# Mutating a nanobody against a glutaredoxin-like protein

The target is a glutaredoxin-like protein from Glomeromycetes.

Target sequence: MSTPSMRRILLTLFTSKSCSLCVDAKNVIGHIPFDFEQKDVKAPENLNWFEMYKYDIPVLHLNDQFILKHRIEQDELEKILRKFKETGIVDQKK

Starting nanobody, numbered sequentially along its chain: QVQLVESGGGLVQPGGSLRLSCAASGFTLSNYVTSWVRQAPGEGFEWVSSISNSGVIFDGDSAKGRFTTSRDDAKNTLYLQMSNLQPEDTGVYYCATRQGRGGGHGSASWGQGTQVTVSS

Predicted structure:
Amino acid sequence: MSTPSMRRILLTLFTSKSCSLCVDAKNVIGHIPFDFEQKDVKAPENLNWFEMYKYDIPVLHLNDQFILKHRIEQDELEKILRKFKETGIVDQKK
Amino acid sequence: QVQLVESGGGLVQPGGSLRLSCAASGFTLSNYVTSWVRQAPGEGFEWVSSISNSGVIFDGDSAKGRFTTSRDDAKNTLYLQMSNLQPEDTGVYYCATRQGRGGGHGSASWGQGTQVTVSS
């Protein structure tokens, strides 16, 4: 049995419908080799996320930790992902 | 028509090296994310490595320290340089490119694969 990966990547994109920046973020993620989950912040089960992120959409988490918001740039995402794979550190942008 | 053709596989002794190539036609390889994936006999697919459209490389656990992925944009070709090969590296190696939208929803194009056999 092969050894499982020690640094699993789970991306979560917080979105809403009719969001052009969210479309742009999905296109960025489509050019890197990792899948993502989506959470619609306007869905009833996501009221906590709506209250937290309503002015920041889209928001992207890596392994349940905030990394990027609003205008998600591929070069910044790639740097964060490379650092995480190499070190295990989630470099949260300030 | 979109095509990916892998080559460079073969029989090699443990500790040996091979360079695999994946020649793309009908599309520009650097516009997409492209991956090396392998399948051992009777096993599922295992991710080996990927290169983003911008050229950033992500390695799977099996590639760590032994395999190098590169892309030659002028030749529209992806490479996998494998070193220190071991019997567990035996399998069919495929290149695959995702041409759909982000989030993994979209069709992937796969090559036919190239056989790598590591045996003494």
């Amino acid at each position: 049995m092969s050894t499982p990966s020690m640094r699993r990547i789970l991306l979560t994109l917080f979105t809403s419908k009719s969001c052009s920046l969210c479309v742009d973020a999905k296109n960025v993620i489509g050019h890197i080799p990792f899948d993502f989950e989506q959470k619609d912040v306007k869905a009833p089960e996501n009221l906590n996320w709506f209250e937290m992120y309503k002015y920041d959409i889209p928001v992207l988490h890596l392994n349940d930790q905030f990394i990027l918001k609003h205008r998600i740039e591929q070069d910044e995402l790639e740097k964060i992902l490379r650092k995480f794979k190499e070190t295990g550190i989630v470099d949260q942008k300030k | 028509q979109v095509q990916l053709v892998e080559s460079g596989g073969g029989l090699v002794q443990p500790g040996g090296s091979l360079r695999l190539s994946c020649a793309a036609s009908g599309f520009t390889l650097s516009n997409y994310v492209t991956s090396w994936v392998r399948q051992a006999p009777g096993e599922g697919f295992e991710w080996v490595s990927s290169i983003s459209n911008s050229g950033v490389i992500f390695d799977g656990d099996s590639a760590k320290g032994r395999f190098t992925t590169s892309r030659d944009d002028a030749k529209n070709t992806l490479y996998l340089q494998m070193s220190n090969l071991q019997p567990e590296d035996t399998g069919v190696y495929y290149c695959a490119t995702r041409q759909g939208r982000g989030g993994g929803h979209g069709s992937a194009s796969w090559g036919q694969g190239t056989q790598v056999t590591v045996s003494s």

All structures and changes in binding described here are computed predictions, not measurements.

## 1. V33M, F58Y, G102L

Problem: Binder V33 rests against target H31, I32 and P33, and binder F58 against target P33, F34, L81 and R82. Binder G102 skims target K26, I29, G30 and F36. How does a variant with V33M, F58Y and G102L compare with the start?

Solution: Predicted affinity decreases sharply, and no reliable binding pose emerges. All three side chains grow, so crowding is plausible. The starting design remains the reference, the best design so far and the one that receives the mutations.

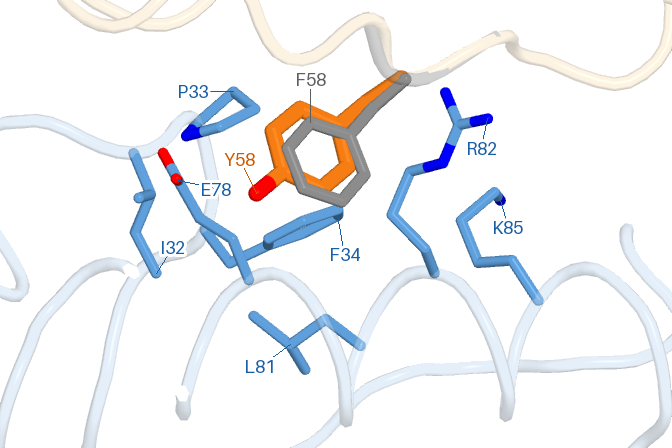
F58Y laid onto the reference pose, with the old side chain gray, the new one orange, and target residues, including P33, F34, L81 and R82, blue. These views use one predicted model apiece and draw its polar contacts as dashes; a bond that most other predictions lack is treated as absent in the text.

## 2. F58R, R98Q, G103R

Problem: Binder F58 occupies a largely nonpolar patch. In CDR3, R98 forms a salt bridge with target D35 and a hydrogen bond to the target's I32 backbone, while binder G103 grazes target D35 and F36. What do F58R, R98Q and G103R do?

Solution: They bring a large predicted loss, with the binder's placement uncertain. Putting charge into the nonpolar patch and removing the salt bridge could each be costly.

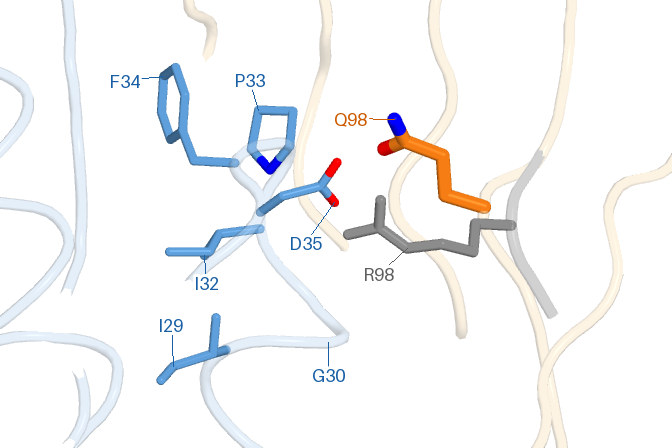
R98Q overlaid on the reference pose, near target I32 and D35.

## 3. N53Y

Problem: In CDR2, N53 lies against target H31, shares a backbone hydrogen bond with it, and hydrogen-bonds to target Q74. What follows from N53Y alone?

Solution: Predicted affinity decreases greatly, leaving no dependable pose. The bulky ring probably cannot fit where the small amide reaches target Q74.

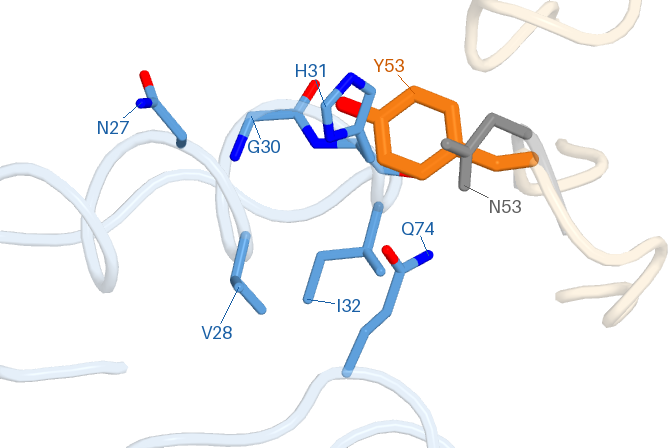
N53Y overlaid on the reference pose, near target H31 and Q74.

## 4. R101Q

Problem: R101 in CDR3 hydrogen-bonds to target N27. How does the shorter, uncharged side chain of R101Q fare?

Solution: Predicted affinity is essentially unchanged, and the reference stays. The glutamine only brushes target N27, which suggests the original hydrogen bond contributes little.

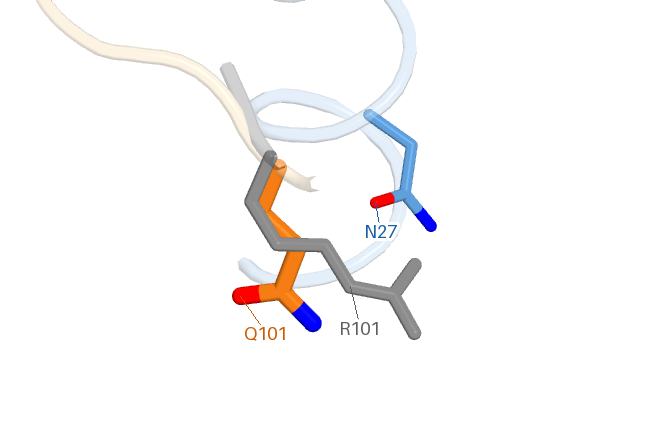
R101Q beside target N27.

## 5. N53E, V56Y, D59W

Problem: Binder N53 contacts target H31 and Q74, binder V56 leans on target E78 and R82, and the binder's D59 backbone hydrogen-bonds to target K85. What comes of N53E, V56Y and D59W, all in CDR2?

Solution: The predicted loss is large, and the complex cannot be modelled with confidence. A new negative charge near target E78 or the added aromatic bulk may be responsible.

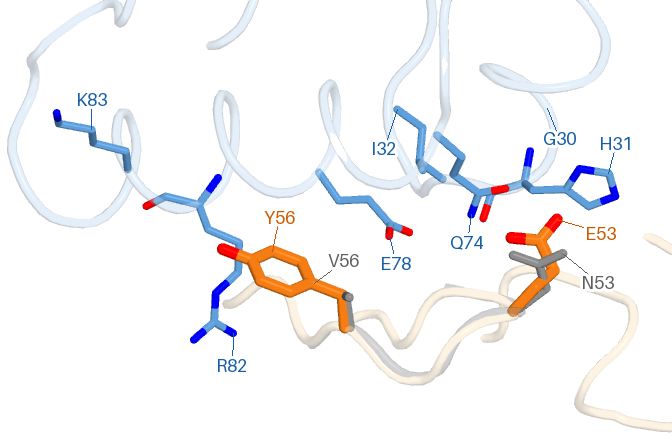
N53E and V56Y overlaid on the reference pose, near target H31, Q74, E78 and R82.

## 6. S52T, R101Q, G104V

Problem: S52 in CDR2 touches target I32 and hydrogen-bonds to target E78. Binder R101 bonds to target N27, and binder G104 grazes target D35. What is the effect of S52T, R101Q and G104V?

Solution: Predicted affinity increases greatly, and this variant becomes the reference. Binder T52 keeps both of serine's contacts, Q101 skims target V23, K26, N27 and G30, and binder V104 makes no lasting contact. The backbone bond between binder N53 and target H31 disappears.

These contacts do not explain the gain. Since R101Q alone changes little, the β-branched threonine or valine may help by stiffening its loop, but neither is tested separately.

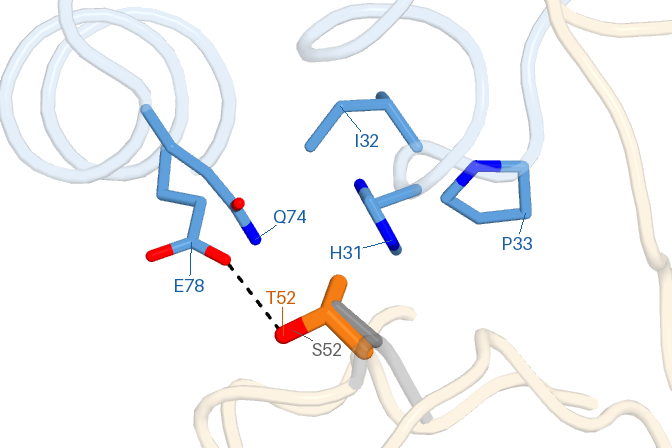
S52T beside target I32 and E78.

## 7. S50N, I57V, G102S

Problem: In CDR2, S50 sits against target P33, and the backbone of binder I57 hydrogen-bonds to target R82. Binder G102 lightly touches target K26, G30 and F36. How do S50N, I57V and G102S fare?

Solution: A large predicted loss results, without a trustworthy pose. Asparagine may be too big beside target P33, though the three effects cannot be separated.

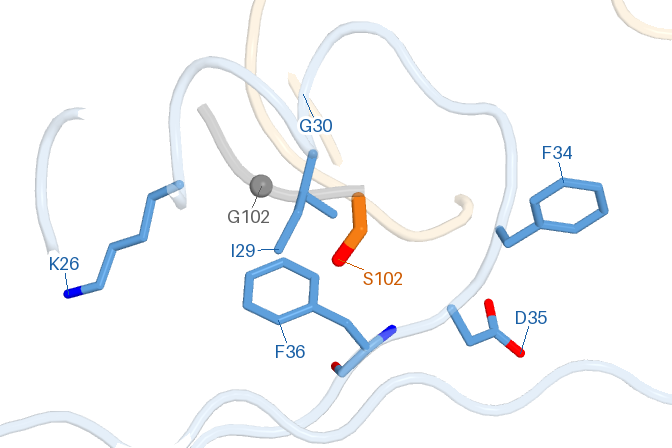
G102S overlaid on the reference pose, near target K26, G30 and F36.

## 8. N31S, S50E, F58I

Problem: N31 in CDR1 brushes target H31. Binder S50 and F58 both meet target P33, with F58 also covering target F34, L81 and R82. What happens with N31S, S50E and F58I?

Solution: Predicted affinity decreases steeply, and the binding geometry is unresolved. Glutamate may bury a charge against the proline, while isoleucine lacks the ring's broad packing surface.

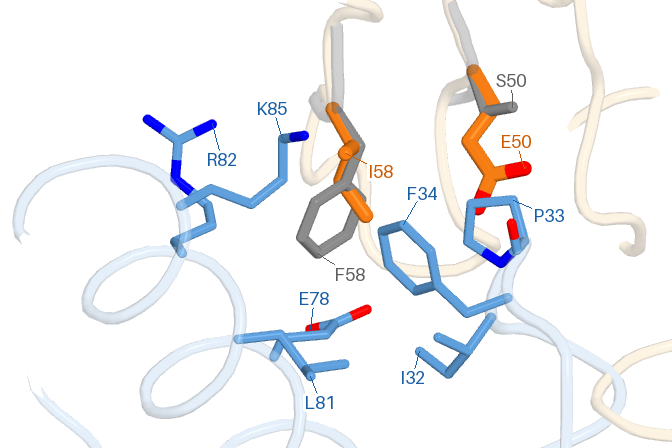
F58I and S50E overlaid on the reference pose, near target P33, F34 and L81.

## 9. Y32N, T52V, S54P

Problem: Y32 in CDR1 grazes target H31. Binder T52 touches target I32 and, like binder S54, hydrogen-bonds to target E78. What do Y32N, T52V and S54P change?

Solution: The variant shows a large predicted loss and no settled pose. Both hydroxyls that bond to target E78 are gone, a likely cost, and proline may also distort CDR2.

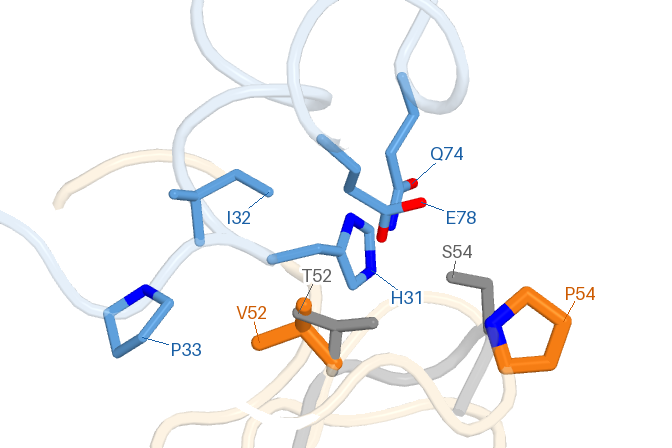
T52V and S54P overlaid on the reference pose, near target I32 and E78.

## 10. V33N, N53T, D59Y

Problem: V33 in CDR1 rests on target H31 and P33. Binder N53 contacts target H31 and Q74, and binder D59 bonds through its backbone to target K85. Where do V33N, N53T and D59Y lead?

Solution: Predicted affinity decreases markedly, and the new contacts are uncertain. Asparagine may suit the proline surface less than valine does, and threonine may fall short of target Q74.

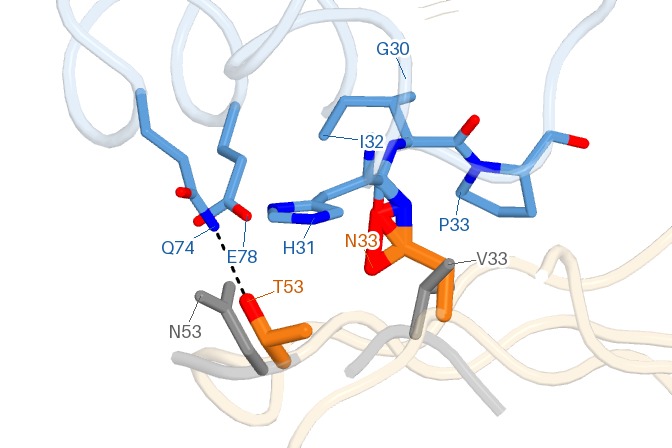
V33N and N53T near target H31, P33 and Q74.

## 11. F58Y

Problem: Binder F58 lies between target loop residues P33 and F34 and target helix residues L81 and R82. What does adding a hydroxyl through F58Y do by itself?

Solution: It causes a large predicted loss, with no reliable pose. The site probably lacks room or a bonding partner for the hydroxyl. This mutation could also be enough to account for variant 1.

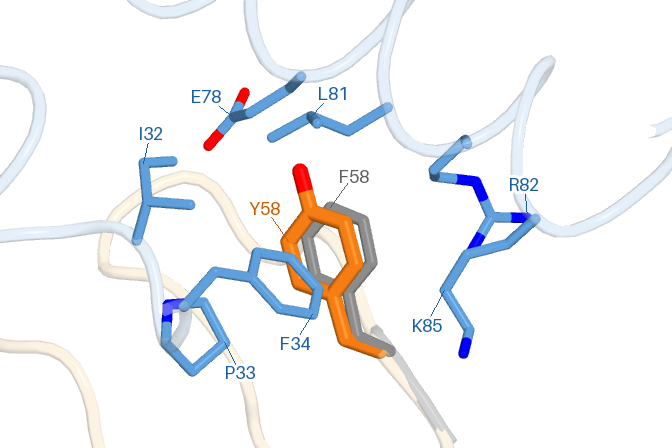
F58Y overlaid on the reference pose, among target P33, F34, L81 and R82.

## 12. S54Y, F58Y, G100A

Problem: Binder S54 hydrogen-bonds to target E78, binder F58 sits between the target's loop and helix, and G100 in CDR3 skims target G30. How do S54Y, F58Y and G100A behave together?

Solution: Predicted affinity decreases sharply, and the binder is not confidently placed. F58Y is the likeliest cause given variant 11, so little can be learned about the other two mutations.

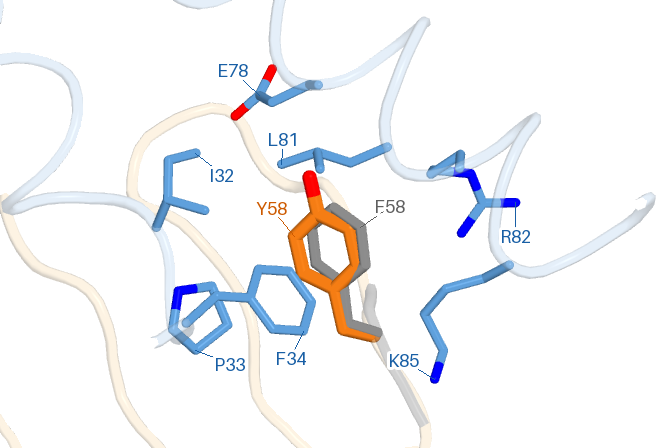
F58Y overlaid on the reference pose, near target P33, F34, L81 and R82.

## 13. S54T, G102S, A108D

Problem: Binder S54 bonds to target E78, and binder G102 grazes target K26, G30 and F36. A108 in CDR3 has no stable target contact. What results from S54T, G102S and A108D?

Solution: There is a predicted gain, and all three mutations enter the reference. Binder T54 keeps the hydrogen bond, while D108 still makes no stable contact. Binder S102 now nestles against target I29 and F36, and binder R98 gains contact with target G30.

Closer seating of CDR3 may explain the gain, although no mutation is isolated. G102S also appears in variant 7, so that loss more likely stems from S50N or I57V.

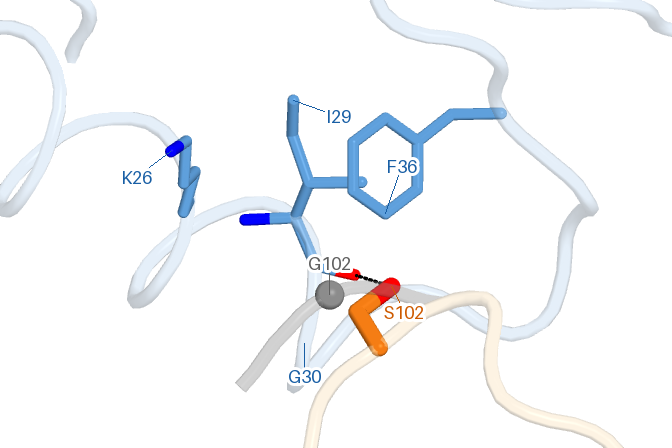
G102S beside target I29 and F36.

## 14. N31D, N53K, S102K

Problem: Binder N31 brushes target H31, binder N53 contacts target H31 and Q74, and binder S102 rests on target I29 and F36. What happens when N31D, N53K and S102K make all three charged?

Solution: A large predicted loss follows, and the pose is indeterminate. Long, charged lysines probably fit poorly in one or both sites held by compact, neutral residues.

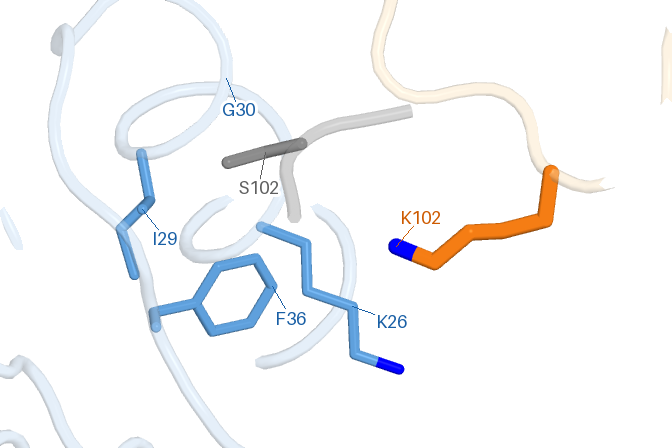
S102K overlaid on the reference pose, near target K26, I29 and F36.

## 15. N53T, T54K, S102M

Problem: Binder N53 and T54 hydrogen-bond to target Q74 and E78, respectively, and binder S102 touches target I29 and F36. How does the variant with N53T, T54K and S102M compare?

Solution: Its predicted affinity decreases greatly, with no convincing pose. Lysine could in principle pair with target E78, but a lost bond at binder position 53 or crowding at 102 may outweigh that.

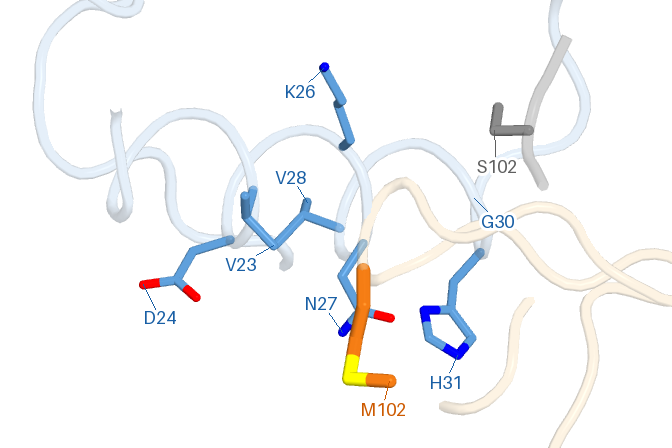
S102M overlaid on the reference pose, near target K26, N27 and G30.

## 16. N31Y, V56N, S102L

Problem: Binder N31 skims target H31, binder V56 leans on target E78 and R82, and binder S102 meets target I29 and F36. What do N31Y, V56N and S102L bring?

Solution: The predicted loss is large. Binder Y31 still only skims target H31. Binder N56 touches and hydrogen-bonds to target E78 but no longer lies against target R82. Binder L102 has no lasting contact, and R98 loses its packing against target G30. Leucine may unseat CDR3, and the new hydrogen bond apparently cannot offset the lost packing.

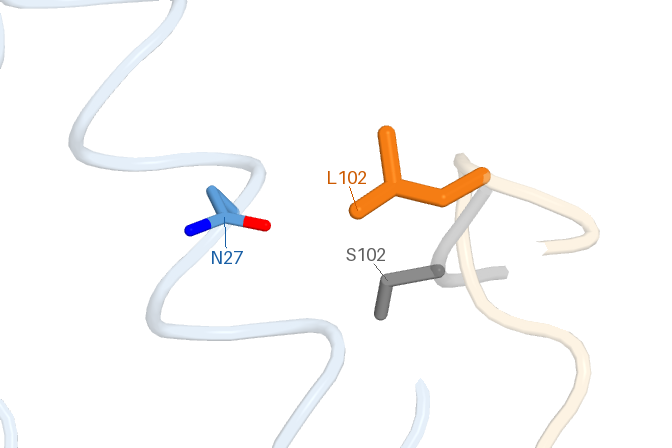
S102L near target N27, with the reference binder laid onto the new pose.

## 17. S50I, N53L, F58Y

Problem: Binder S50 touches target P33, binder N53 contacts target H31 and Q74, and binder F58 covers the patch around target F34 and L81. What is the result of S50I, N53L and F58Y?

Solution: Predicted affinity decreases steeply, and no pose can be trusted. F58Y alone may suffice, and leucine also cannot hydrogen-bond to target Q74.

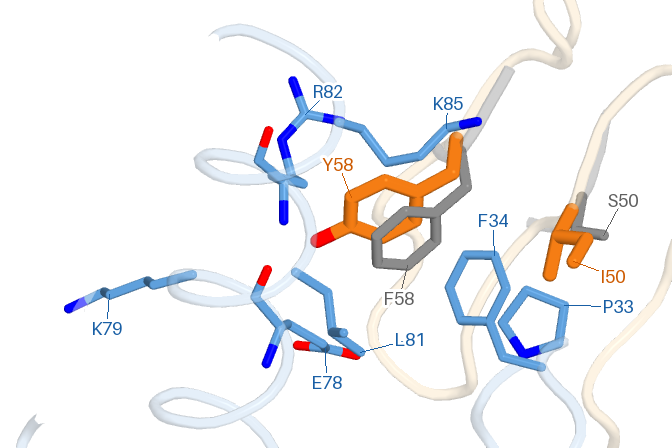
F58Y and S50I overlaid on the reference pose, near target P33, F34, L81 and R82.

## 18. Y32G, V56A, S102Y

Problem: Binder Y32 now has no stable target contact. Binder V56 rests on target E78 and R82, and binder S102 on target I29 and F36. How do Y32G, V56A and S102Y turn out?

Solution: They give a large predicted loss and an uncertain pose. Glycine may loosen CDR1, alanine offers the target helix less surface, and tyrosine may overfill the serine's site.

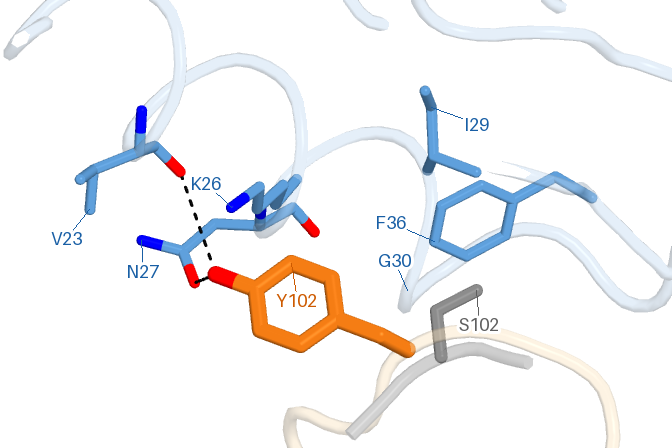
S102Y near target K26, I29 and F36.

## 19. T54R

Problem: T54 in CDR2 hydrogen-bonds to E78 on the target helix. What does the long, positive side chain of T54R do?

Solution: Predicted affinity increases, making this variant the reference. Binder R54 lies along target Q74, D75 and E78 and forms a salt bridge with E78. Its reach and charge likely suit this acidic stretch. The similarly charged lysine in variant 15 comes with two other mutations, which may mask any benefit.

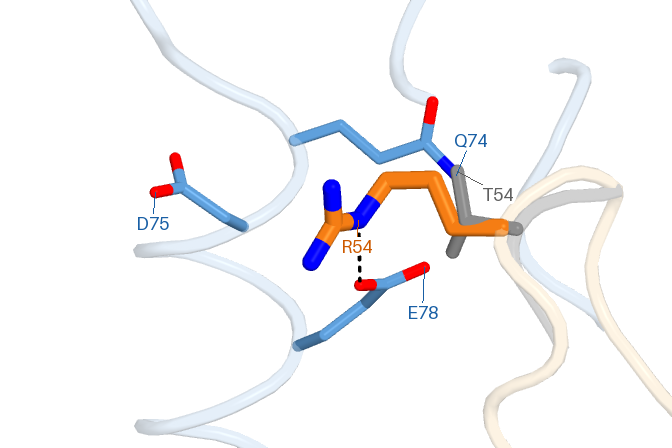
T54R beside target Q74, D75 and E78.

## The final design and what the target wants

Variant 19 is the best overall, with a large predicted gain over the start. It carries S52T, S54R, R101Q, G102S, G104V and A108D.

Final sequence: QVQLVESGGGLVQPGGSLRLSCAASGFTLSNYVTSWVRQAPGEGFEWVSSITNRGVIFDGDSAKGRFTTSRDDAKNTLYLQMSNLQPEDTGVYYCATRQGQSGVHGSDSWGQGTQVTVSS

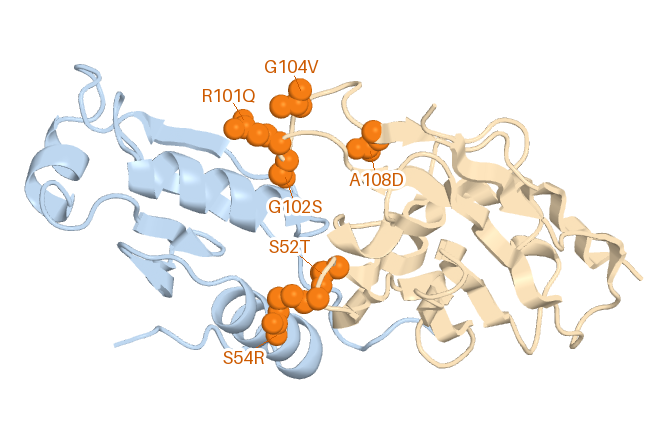
The final complex, with the target pale blue, the binder pale orange and side chains that differ from the start as orange spheres.

CDR2 carries much of the modelled interface. The predictions favor phenylalanine at binder position 58, against target P33, F34, L81 and R82, and asparagine at binder 53, beside target H31 and Q74. Around target E78, they favor a small hydroxyl residue at binder 52, arginine at 54 and valine at 56. The backbones of binder I57 and D59 add hydrogen bonds to the same helix.

Binder V33, W47 and S50 cover the target stretch from H31 to F34. In CDR3, R98 pairs with target D35, and a small serine at binder 102 fits against target F36. Binder 101 accepts either arginine or glutamine.

The predictions most clearly disfavor tyrosine at binder 53 or 58, each tested alone. On weaker evidence from combined mutations, they also disfavor enlarging binder 50, placing bulky residues at 102, and removing the side chains that bond to target E78 or D35.